Reshaping a nanobody against an archaeal DUF4443 protein

The target was a DUF4443 domain-containing protein from a Candidatus Bathyarchaeota archaeon: MDPLSILKEIAGKVAPGRHPAYTEAHALMLLETIGSGIRIGRQQLSRELELGEGTIRTLVRRMKAIGLVETSRAGMSLTGDGMTFLETLGDLTWGCDLTAIPITVGSLNHAVLVRGAAPKVKCGLEQRDIAIIAGASGATTLVLDDQGLRMPGMETPIVESVHSLIIGKLGPRPGDVIIIGSSDDQILAEIAAKSAALKLLGN

The starting binder was a nanobody, numbered here sequentially rather than by an antibody scheme: QVQLVESGGGLVRTGGSLRLSCAASGSISRPPLMKWYRQAPGLQREWIATINKPGDPFYASSVEGRFTGSRENEETVYLYLNNLEPEDTAVYYCEVQLVFGRSSYWGQGTQVTVSS

Predicted structure:
């Protein structure tokens, strides 16, 4: 089961003549929210993800068709395959919200760790561009090596206080990449970071 | 329903040791991150340890060398508190992320009191 191919199948097909209302990151966030163990209906998902209920219904229908989600009168939940999808992806990448920190371009932040992705990172512009296309303020890319966390192309590691925060929040190992999406909207910060991380995983 | 229960706190003399545990029930997947925090009276909550998805532990400088965190199984982590000092007196909390980065849950905390 290749989790990137699954996300492309769920989110990659858009209705003819419509602007895309959602991305692979939205599909991922929908699965994550359903998998929280909280029985959630479409209205709550719509509020939490800032997606229309029609979009939620379309994504859920596709997730059910490939066996990731099941529904009942009590709400939605993941199937065993849905849990395996999240666990498989969670071996490659994970994230958290961050408060404002001095190295980012916005007040609200979401950070995503991508395991072993340092060789796939060039200068960080790809991540920033993905974030801006998603509607966020931008993204900050960090690479961890034996000398510490650094922005690509910078010789000096980031300041110790930020380094310690990221270590504690995400637990990276040398070779890992941190992508921090930034926005004045927390959902957009998360979409930006996850979109950039998914693209990086697929490179 | 996900529930987190911390336990193992208590009163201990300076130099003593305690083992804290955090048990998560109702989990539908292995938590990718499990973290320990503490809050002393009148202070802000302080991060003290993280155990990541592969099982690597990370520590705040204030406790490194004295505290050891481990993941014992899918639902339970421990925090071993050694060489305790009065300034370690706090309520200790665990935080687990139940799924990939989006949701986290907190326990109610367990009190640790270190007497001089």
């Amino acid at each position: 089961m290749d989790p990137l191919s699954i996300l492309k199948e769920i989110a990659g097909k858009v209705a003819p003549g419509r602007h895309p209302a959602y991305t692979e990151a939205h599909a991922l966030m929908l699965l994550e929210t359903i998998g929280s163990g909280i029985r959630i209906g479409r209205q709550q998902l719509s509020r939490e993800l800032e997606l229309g209920e029609g979009t939620i219904r379309t994504l859920v229908r596709r997730m059910k068709a490939i066996g990731l989600v099941e529904t009942s009168r009590a709400g939605m939940s993941l199937t065993g395959d849905g849990m395996t999808f999240l666990e498989t992806l969670g071996d490659l990448t994970w994230g958290c919200d961050l408060t404002a920190i001095p190295i980012t371009v916005g007040s609200l932040n979401h950070a995503v760790l991508v395991r072993g992705a340092a060789p796939k990172v060039k200068c960080g512009l790809e991540q920033r561009d993905i974030a801006i296309i998603a509607g966020a303020s931008g993204a900050t890319t960090l690479v961890l090596d034996d000398q510490g966390l650094r922005m690509p192309g910078m010789e000096t590691p980031i300041v110790e206080s930020v380094h310690s925060l990221i270590i504690g929040k995400l637990g990276p190992r040398p070779g890992d990449v941190i992508i921090i999406g930034s926005s004045d909207d927390q959902i957009l910060a998360e979409i930006a970071a996850k979109s950039a991380a998914l693209k990086l995983l697929g490179n | 329903q996900v529930q987190l229960v911390e336990s193992g706190g208590g009163l201990v003399r300076t130099g003593g040791s305690l083992r804290l545990s955090c048990a998560a029930s109702g989990s539908i997947s292995r938590p990718p991150l499990m973290k320990w925090y503490r809050q002393a009276p009148g202070l802000q909550r302080e991060w003290i340890a993280t155990i990541n998805k592969p099982g690597d532990p990370f520590y705040a400088s204030s406790v490194e060398g004295r505290f050891t965190g481990s993941r014992e199984n899918e639902e339970t982590v421990y925090l071993y508190l050694n060489n305790l000092e009065p300034e370690d007196t706090a309520v200790y909390y665990c935080e687990v992320q139940l799924v990939f980065g989006r949701s986290s849950y907190w326990g109610q905390g367990t009190q640790v009191t270190v007497s001089s």

The site was mostly helical, with a strand carrying target Trp94. Binder Leu33 in CDR1 and Phe100 in CDR3 rested against that tryptophan, while binder Asp56 and Arg102 formed salt bridges with target Arg173 and Glu190, respectively.

Structures and outcomes alike were computed rather than measured, with each effect judged by comparing predicted interfaces. Each mutant was made from the baseline, the best binder so far, and compared with it.

Changing Arg30 to Ile in CDR1 left predicted binding about the same. The arginine had only grazed target Glu87 and Asp91, and isoleucine made no lasting contact, so there was apparently little to lose. The edit was not kept.

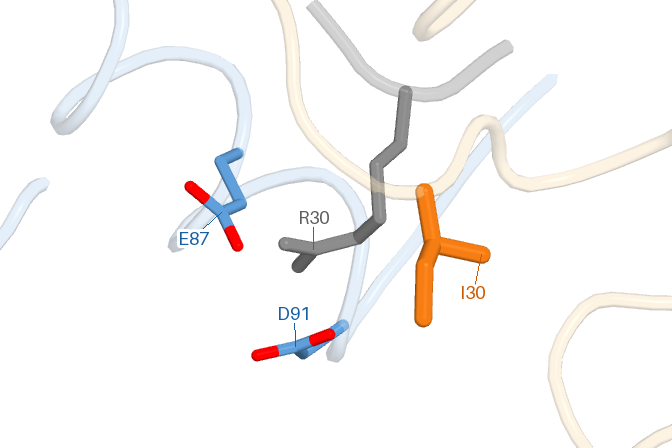
Arg30 to Ile near target Glu87 and Asp91, with the old side chain gray, the new one orange and target residues blue. Each close-up shows one of several predicted models, with close polar atoms joined by dashes; the text follows the consensus of the predictions, so the two can differ.

A mutant combining Arg30 to Lys, Leu33 to Gln, Gln97 to Arg and Phe100 to Thr scored far below the baseline. It could not be placed reliably on the target. Losing the hydrophobic contacts of binder Leu33 and Phe100 around target Trp94 was a plausible cause, though no edit was isolated.

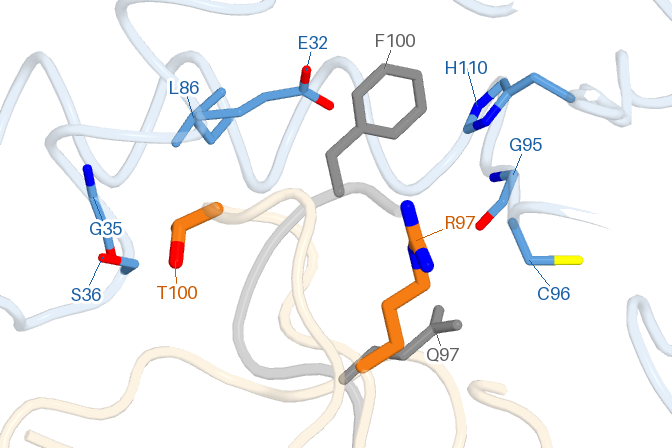
Phe100 to Thr and Gln97 to Arg, overlaid on the earlier pose near target Glu32, Leu86 and Gly95.

With Ser29 to Asp in CDR1, the ranking hardly moved. Serine had brushed target Glu87, and aspartate put a like charge beside it at no evident cost. The baseline stayed.

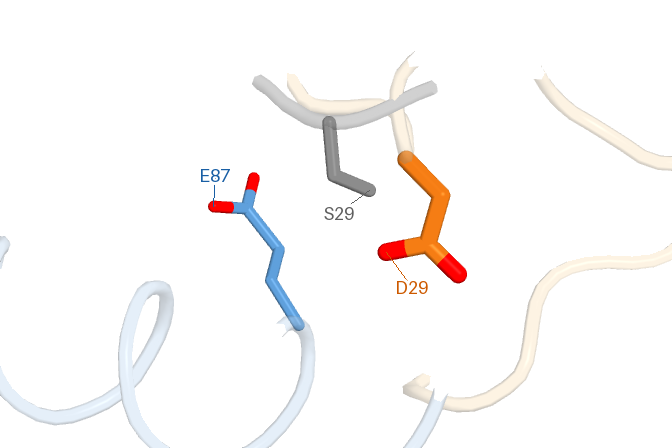
Ser29 to Asp beside target Glu87, with the old binder laid onto the new pose.

Arg102 to Met in CDR3 was predicted to diminish binding greatly. Arginine had lain against target Glu32 and paired with Glu190, whereas the mutant had no dependable pose. Methionine is long but neutral, which suggested that this acidic patch needed the positive charge.

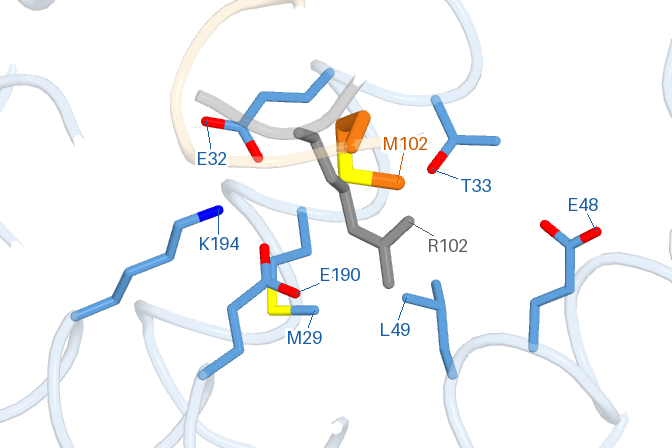
Arg102 to Met near target Glu32, Glu190 and Lys194.

Together, Asn52 to Leu, Leu98 to Met, Arg102 to Ile and Tyr105 to Ser ranked far lower. No trustworthy pose emerged. The edits removed the salt bridge to target Glu190 and replaced the residues hydrogen-bonded to the backbone of target Gly171 and Ser36, so several losses may have contributed.

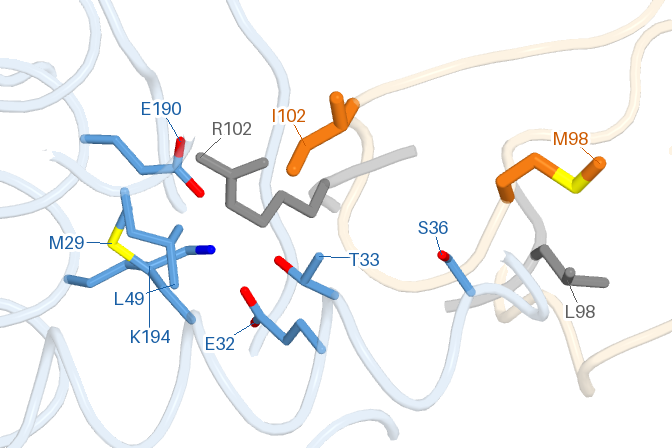
Arg102 to Ile and Leu98 to Met near target Glu32, Ser36 and Glu190.

Predicted affinity decreased sharply with Lys35 to His. The binder's lysine had touched target Lys169 and hydrogen-bonded to its backbone despite their like charges. The shorter histidine perhaps could not reach that backbone, but the mutant's placement was too uncertain to tell.

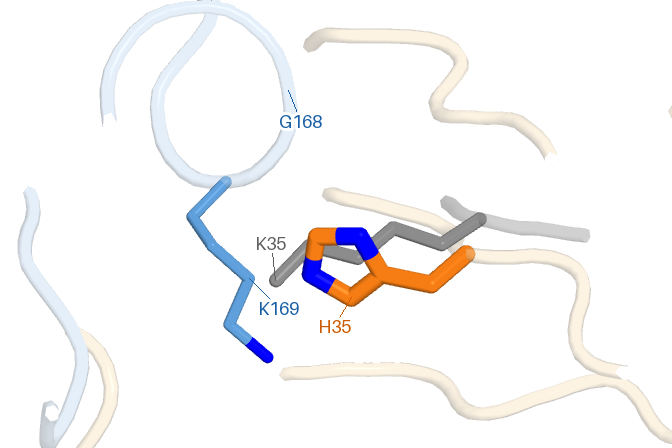
Lys35 to His beside target Gly168 and Lys169.

Pro54 to Tyr in CDR2 was predicted to boost binding. Proline had scarcely reached target Trp94, Arg115 and Arg173. Tyrosine lay against both arginines and hydrogen-bonded to Arg115, probably helped by the fit of an aromatic ring against arginine's flat, charged end. This mutant became the baseline.

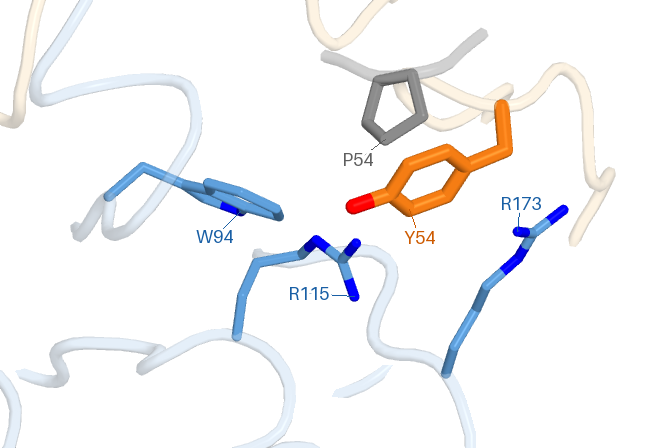
Pro54 to Tyr among target Trp94, Arg115 and Arg173.

Changing Leu33 to Arg made predicted binding much weaker. Leucine had nestled against target Trp94 and Leu170, and the mutant found no convincing pose. That hydrophobic patch probably could not accommodate a long, charged side chain.

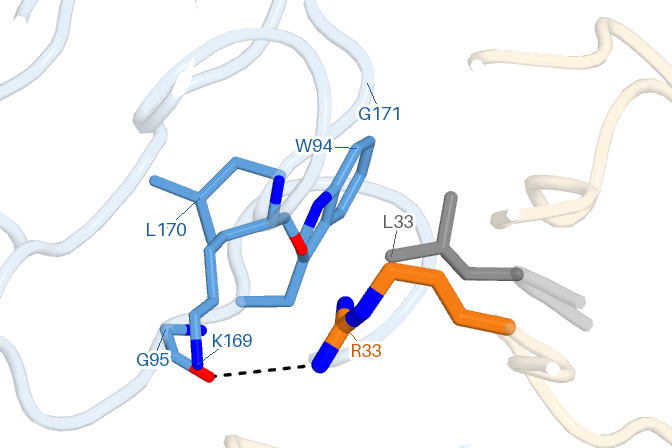
Leu33 to Arg near target Trp94 and Leu170.

The mutant with Ser29 to Pro, Arg30 to Leu and Tyr54 to Phe scored about level with the baseline and was not adopted. Proline traded a hydrogen bond to target Glu87 for packing along that helix, while leucine gave up a salt bridge to target Asp91. Phenylalanine still met target Arg115 and Arg173, hinting that the ring mattered more than the hydroxyl.

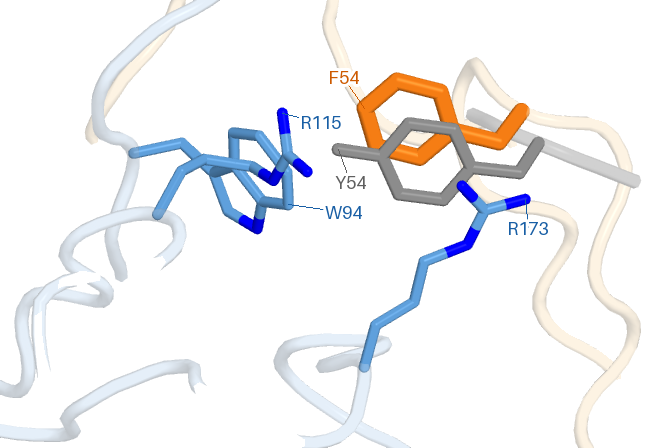
Tyr54 to Phe among target Trp94, Arg115 and Arg173.

Combining Asn52 to Tyr, Tyr54 to Thr, Phe100 to Lys and Gly101 to Ser decreased predicted affinity steeply. The pose was unreliable, leaving the cause open. Removing the ring beside target Arg115 and putting a charge where phenylalanine had met target Leu28 and Trp94 were both candidates.

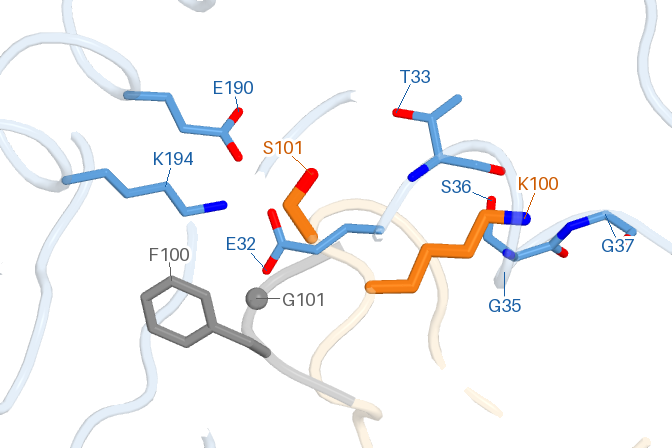
Phe100 to Lys and Gly101 to Ser, overlaid on the earlier pose near target Glu32, Ser36 and Glu190.

Together, Ser29 to Phe, Pro32 to Arg, Val99 to Ile and Phe100 to Leu ranked higher. Binder Phe29 covered target Gly35, Met83, Leu86 and Glu87. Where proline had made no stable contact, binder Arg32 formed salt bridges with target Glu87 and Asp91. In CDR3, Ile99 added contact with target Glu87, and Leu100 sat against target Leu28, Leu89 and Thr93, with a backbone hydrogen bond to Gly95. No single edit could be credited, and all four entered the baseline.

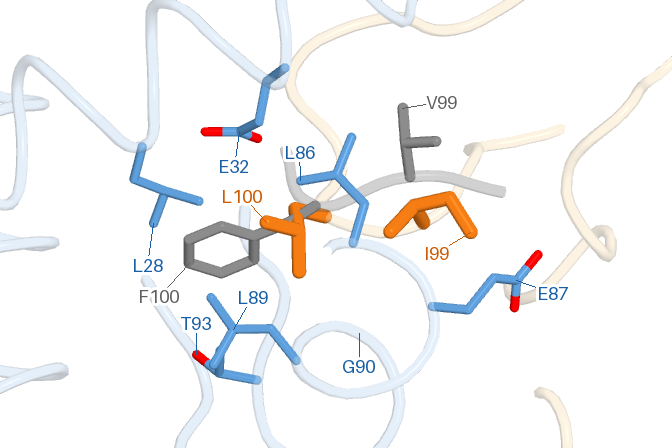
Phe100 to Leu and Val99 to Ile near target Leu28, Leu86, Leu89 and Thr93.

A mutant carrying Ile28 to Thr, Arg32 to Tyr, Ile99 to Leu and Leu100 to Phe scored far below the baseline. All four new residues still touched the target, but tyrosine could not reproduce arginine's salt bridges to target Glu87 and Asp91. That loss may have contributed, though it was not tested alone.

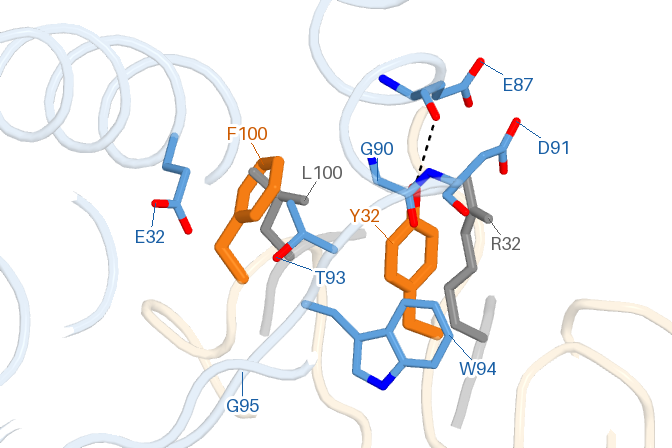
Leu100 to Phe and Arg32 to Tyr near target Glu87, Asp91 and Trp94.

With Tyr54 to Lys, predicted binding was much weaker. Lysine still lay against target Arg173, but offered a like charge in place of a ring, which probably caused repulsion. Elsewhere, binder Arg30 lost its contacts with target Glu87.

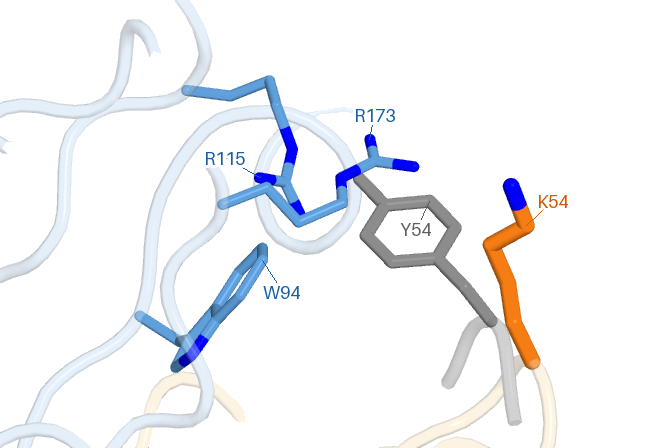
Tyr54 to Lys near target Arg115 and Arg173.

Leu100 to His was predicted to diminish binding. Histidine left the spot lined by target Leu28, Leu89 and Thr93, lost the bond to target Gly95, and instead hydrogen-bonded to the backbone of target Gly35. The polar ring seemed poorly suited to leucine's largely nonpolar surroundings.

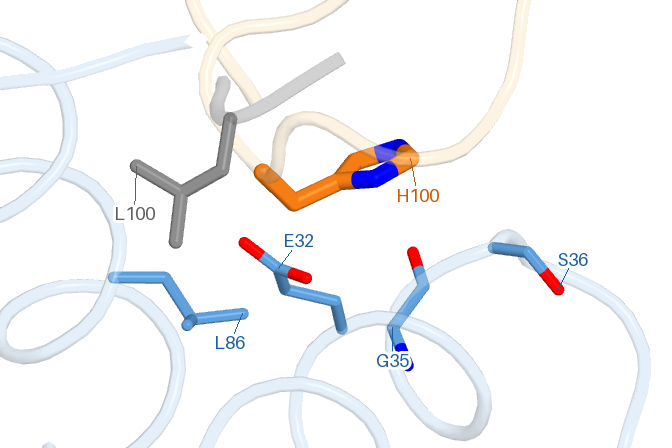
Leu100 to His near target Gly35, Ser36 and Leu86, with the old binder laid onto the new pose.

The Phe29 to His mutant ranked lower. Histidine held none of phenylalanine's contacts around target Met83 and Leu86, suggesting that a ring had to be hydrophobic to settle there.

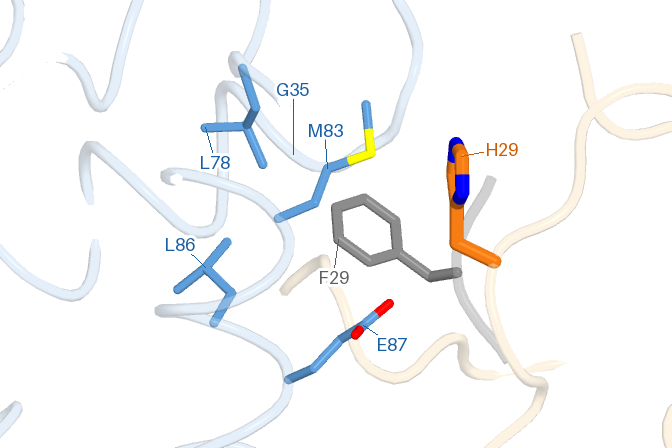
Phe29 to His near target Met83, Leu86 and Glu87.

Ile28 to Pro, Pro57 to Val and Ser103 to Leu together left predicted affinity essentially unchanged. Binder Pro28 touched target Met83 as isoleucine had, Val57 made no lasting contact, and Leu103 leaned on target Ser36. A few CDR2 contacts disappeared, and the edits were set aside.

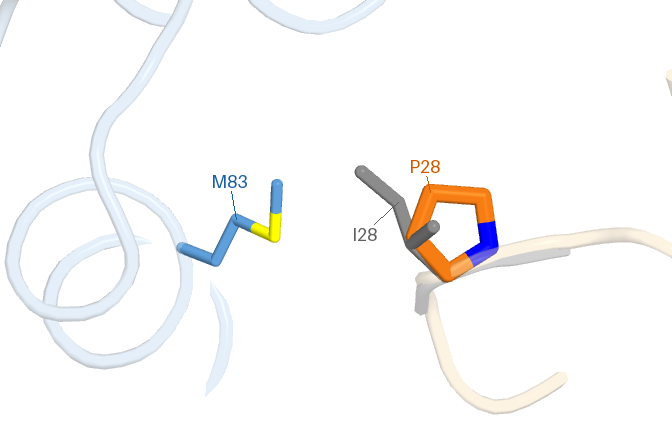
Ile28 to Pro beside target Met83.

Predicted affinity increased with Ile28 to Pro, Gln97 to Gly and Leu98 to Tyr. The edited residues' contacts did not explain why: proline kept the contact with target Met83, and the other two only skimmed target Trp94. The effect may have been indirect, since binder Phe29 now reached target Leu78, and binder Arg32 and Leu33 met target Trp94. All three edits were carried forward.

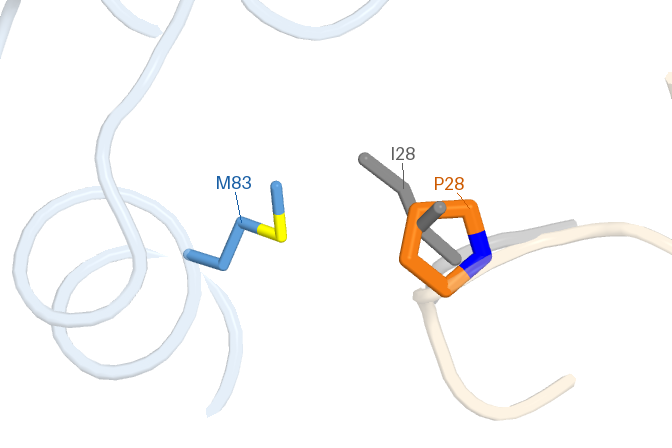
Ile28 to Pro next to target Met83.

The combination of Arg30 to Lys, Arg32 to Tyr, Arg102 to Lys and Ser103 to Leu scored below the baseline. Binder positions 30 and 32 lost their salt bridges to target Glu87 and Asp91. Binder Lys102 still paired with target Glu190, but lacked arginine's salt bridge to Glu32 and hydrogen bond to Thr33. These losses probably outweighed new packing, such as that of binder Leu103 against target Ser36.

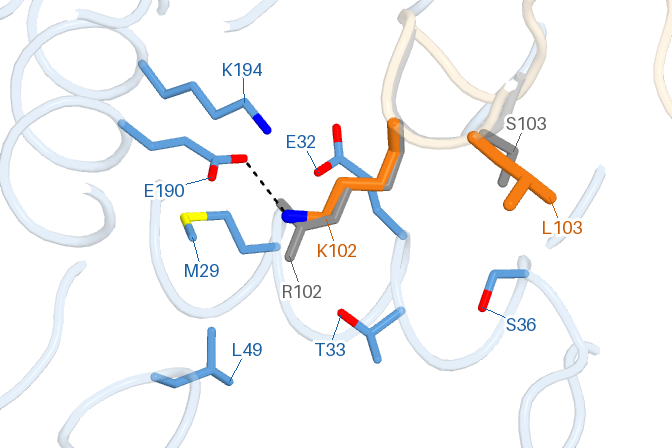
Arg102 to Lys and Ser103 to Leu near target Glu32, Thr33, Ser36 and Glu190.

The best design overall carried Ile28 to Pro, Ser29 to Phe, Pro32 to Arg, Pro54 to Tyr, Gln97 to Gly, Leu98 to Tyr, Val99 to Ile and Phe100 to Leu. It ranked far higher than the start and had a confidently predicted interface.

Its sequence was: QVQLVESGGGLVRTGGSLRLSCAASGSPFRPRLMKWYRQAPGLQREWIATINKYGDPFYASSVEGRFTGSRENEETVYLYLNNLEPEDTAVYYCEVGYILGRSSYWGQGTQVTVSS

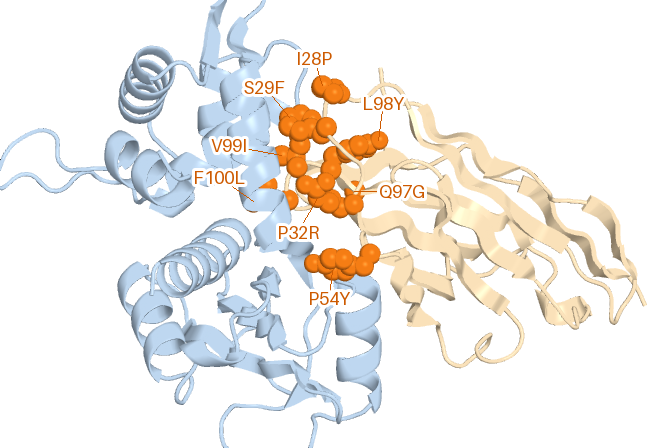
The whole final complex, with the target pale blue, the binder pale orange and side chains that differ from the start as orange spheres.

Against this target, the predictions favored positive charge facing the acidic patches: binder Arg32, supported by the more replaceable Arg30, at target Glu87 and Asp91, and binder Arg102 at target Glu32 and Glu190. They favored hydrophobic side chains in three places: binder Phe29 on target Met83 and Leu86, binder Leu33 on target Trp94 and Leu170, and binder Leu100 against target Leu28 and Leu89. They also preferred an aromatic ring at binder position 54, beside target Arg115 and Arg173, and binder Lys35 reaching the backbone of target Lys169.

The single edits predicted to weaken binding showed what to avoid in the binder: positive charge at 33 or 54, histidine at 29, 35 or 100, and loss of the charge at 102. Binder Pro28, Arg32, Gly97, Tyr98 and Ile99 were favored only within combinations, so their individual contributions remained uncertain.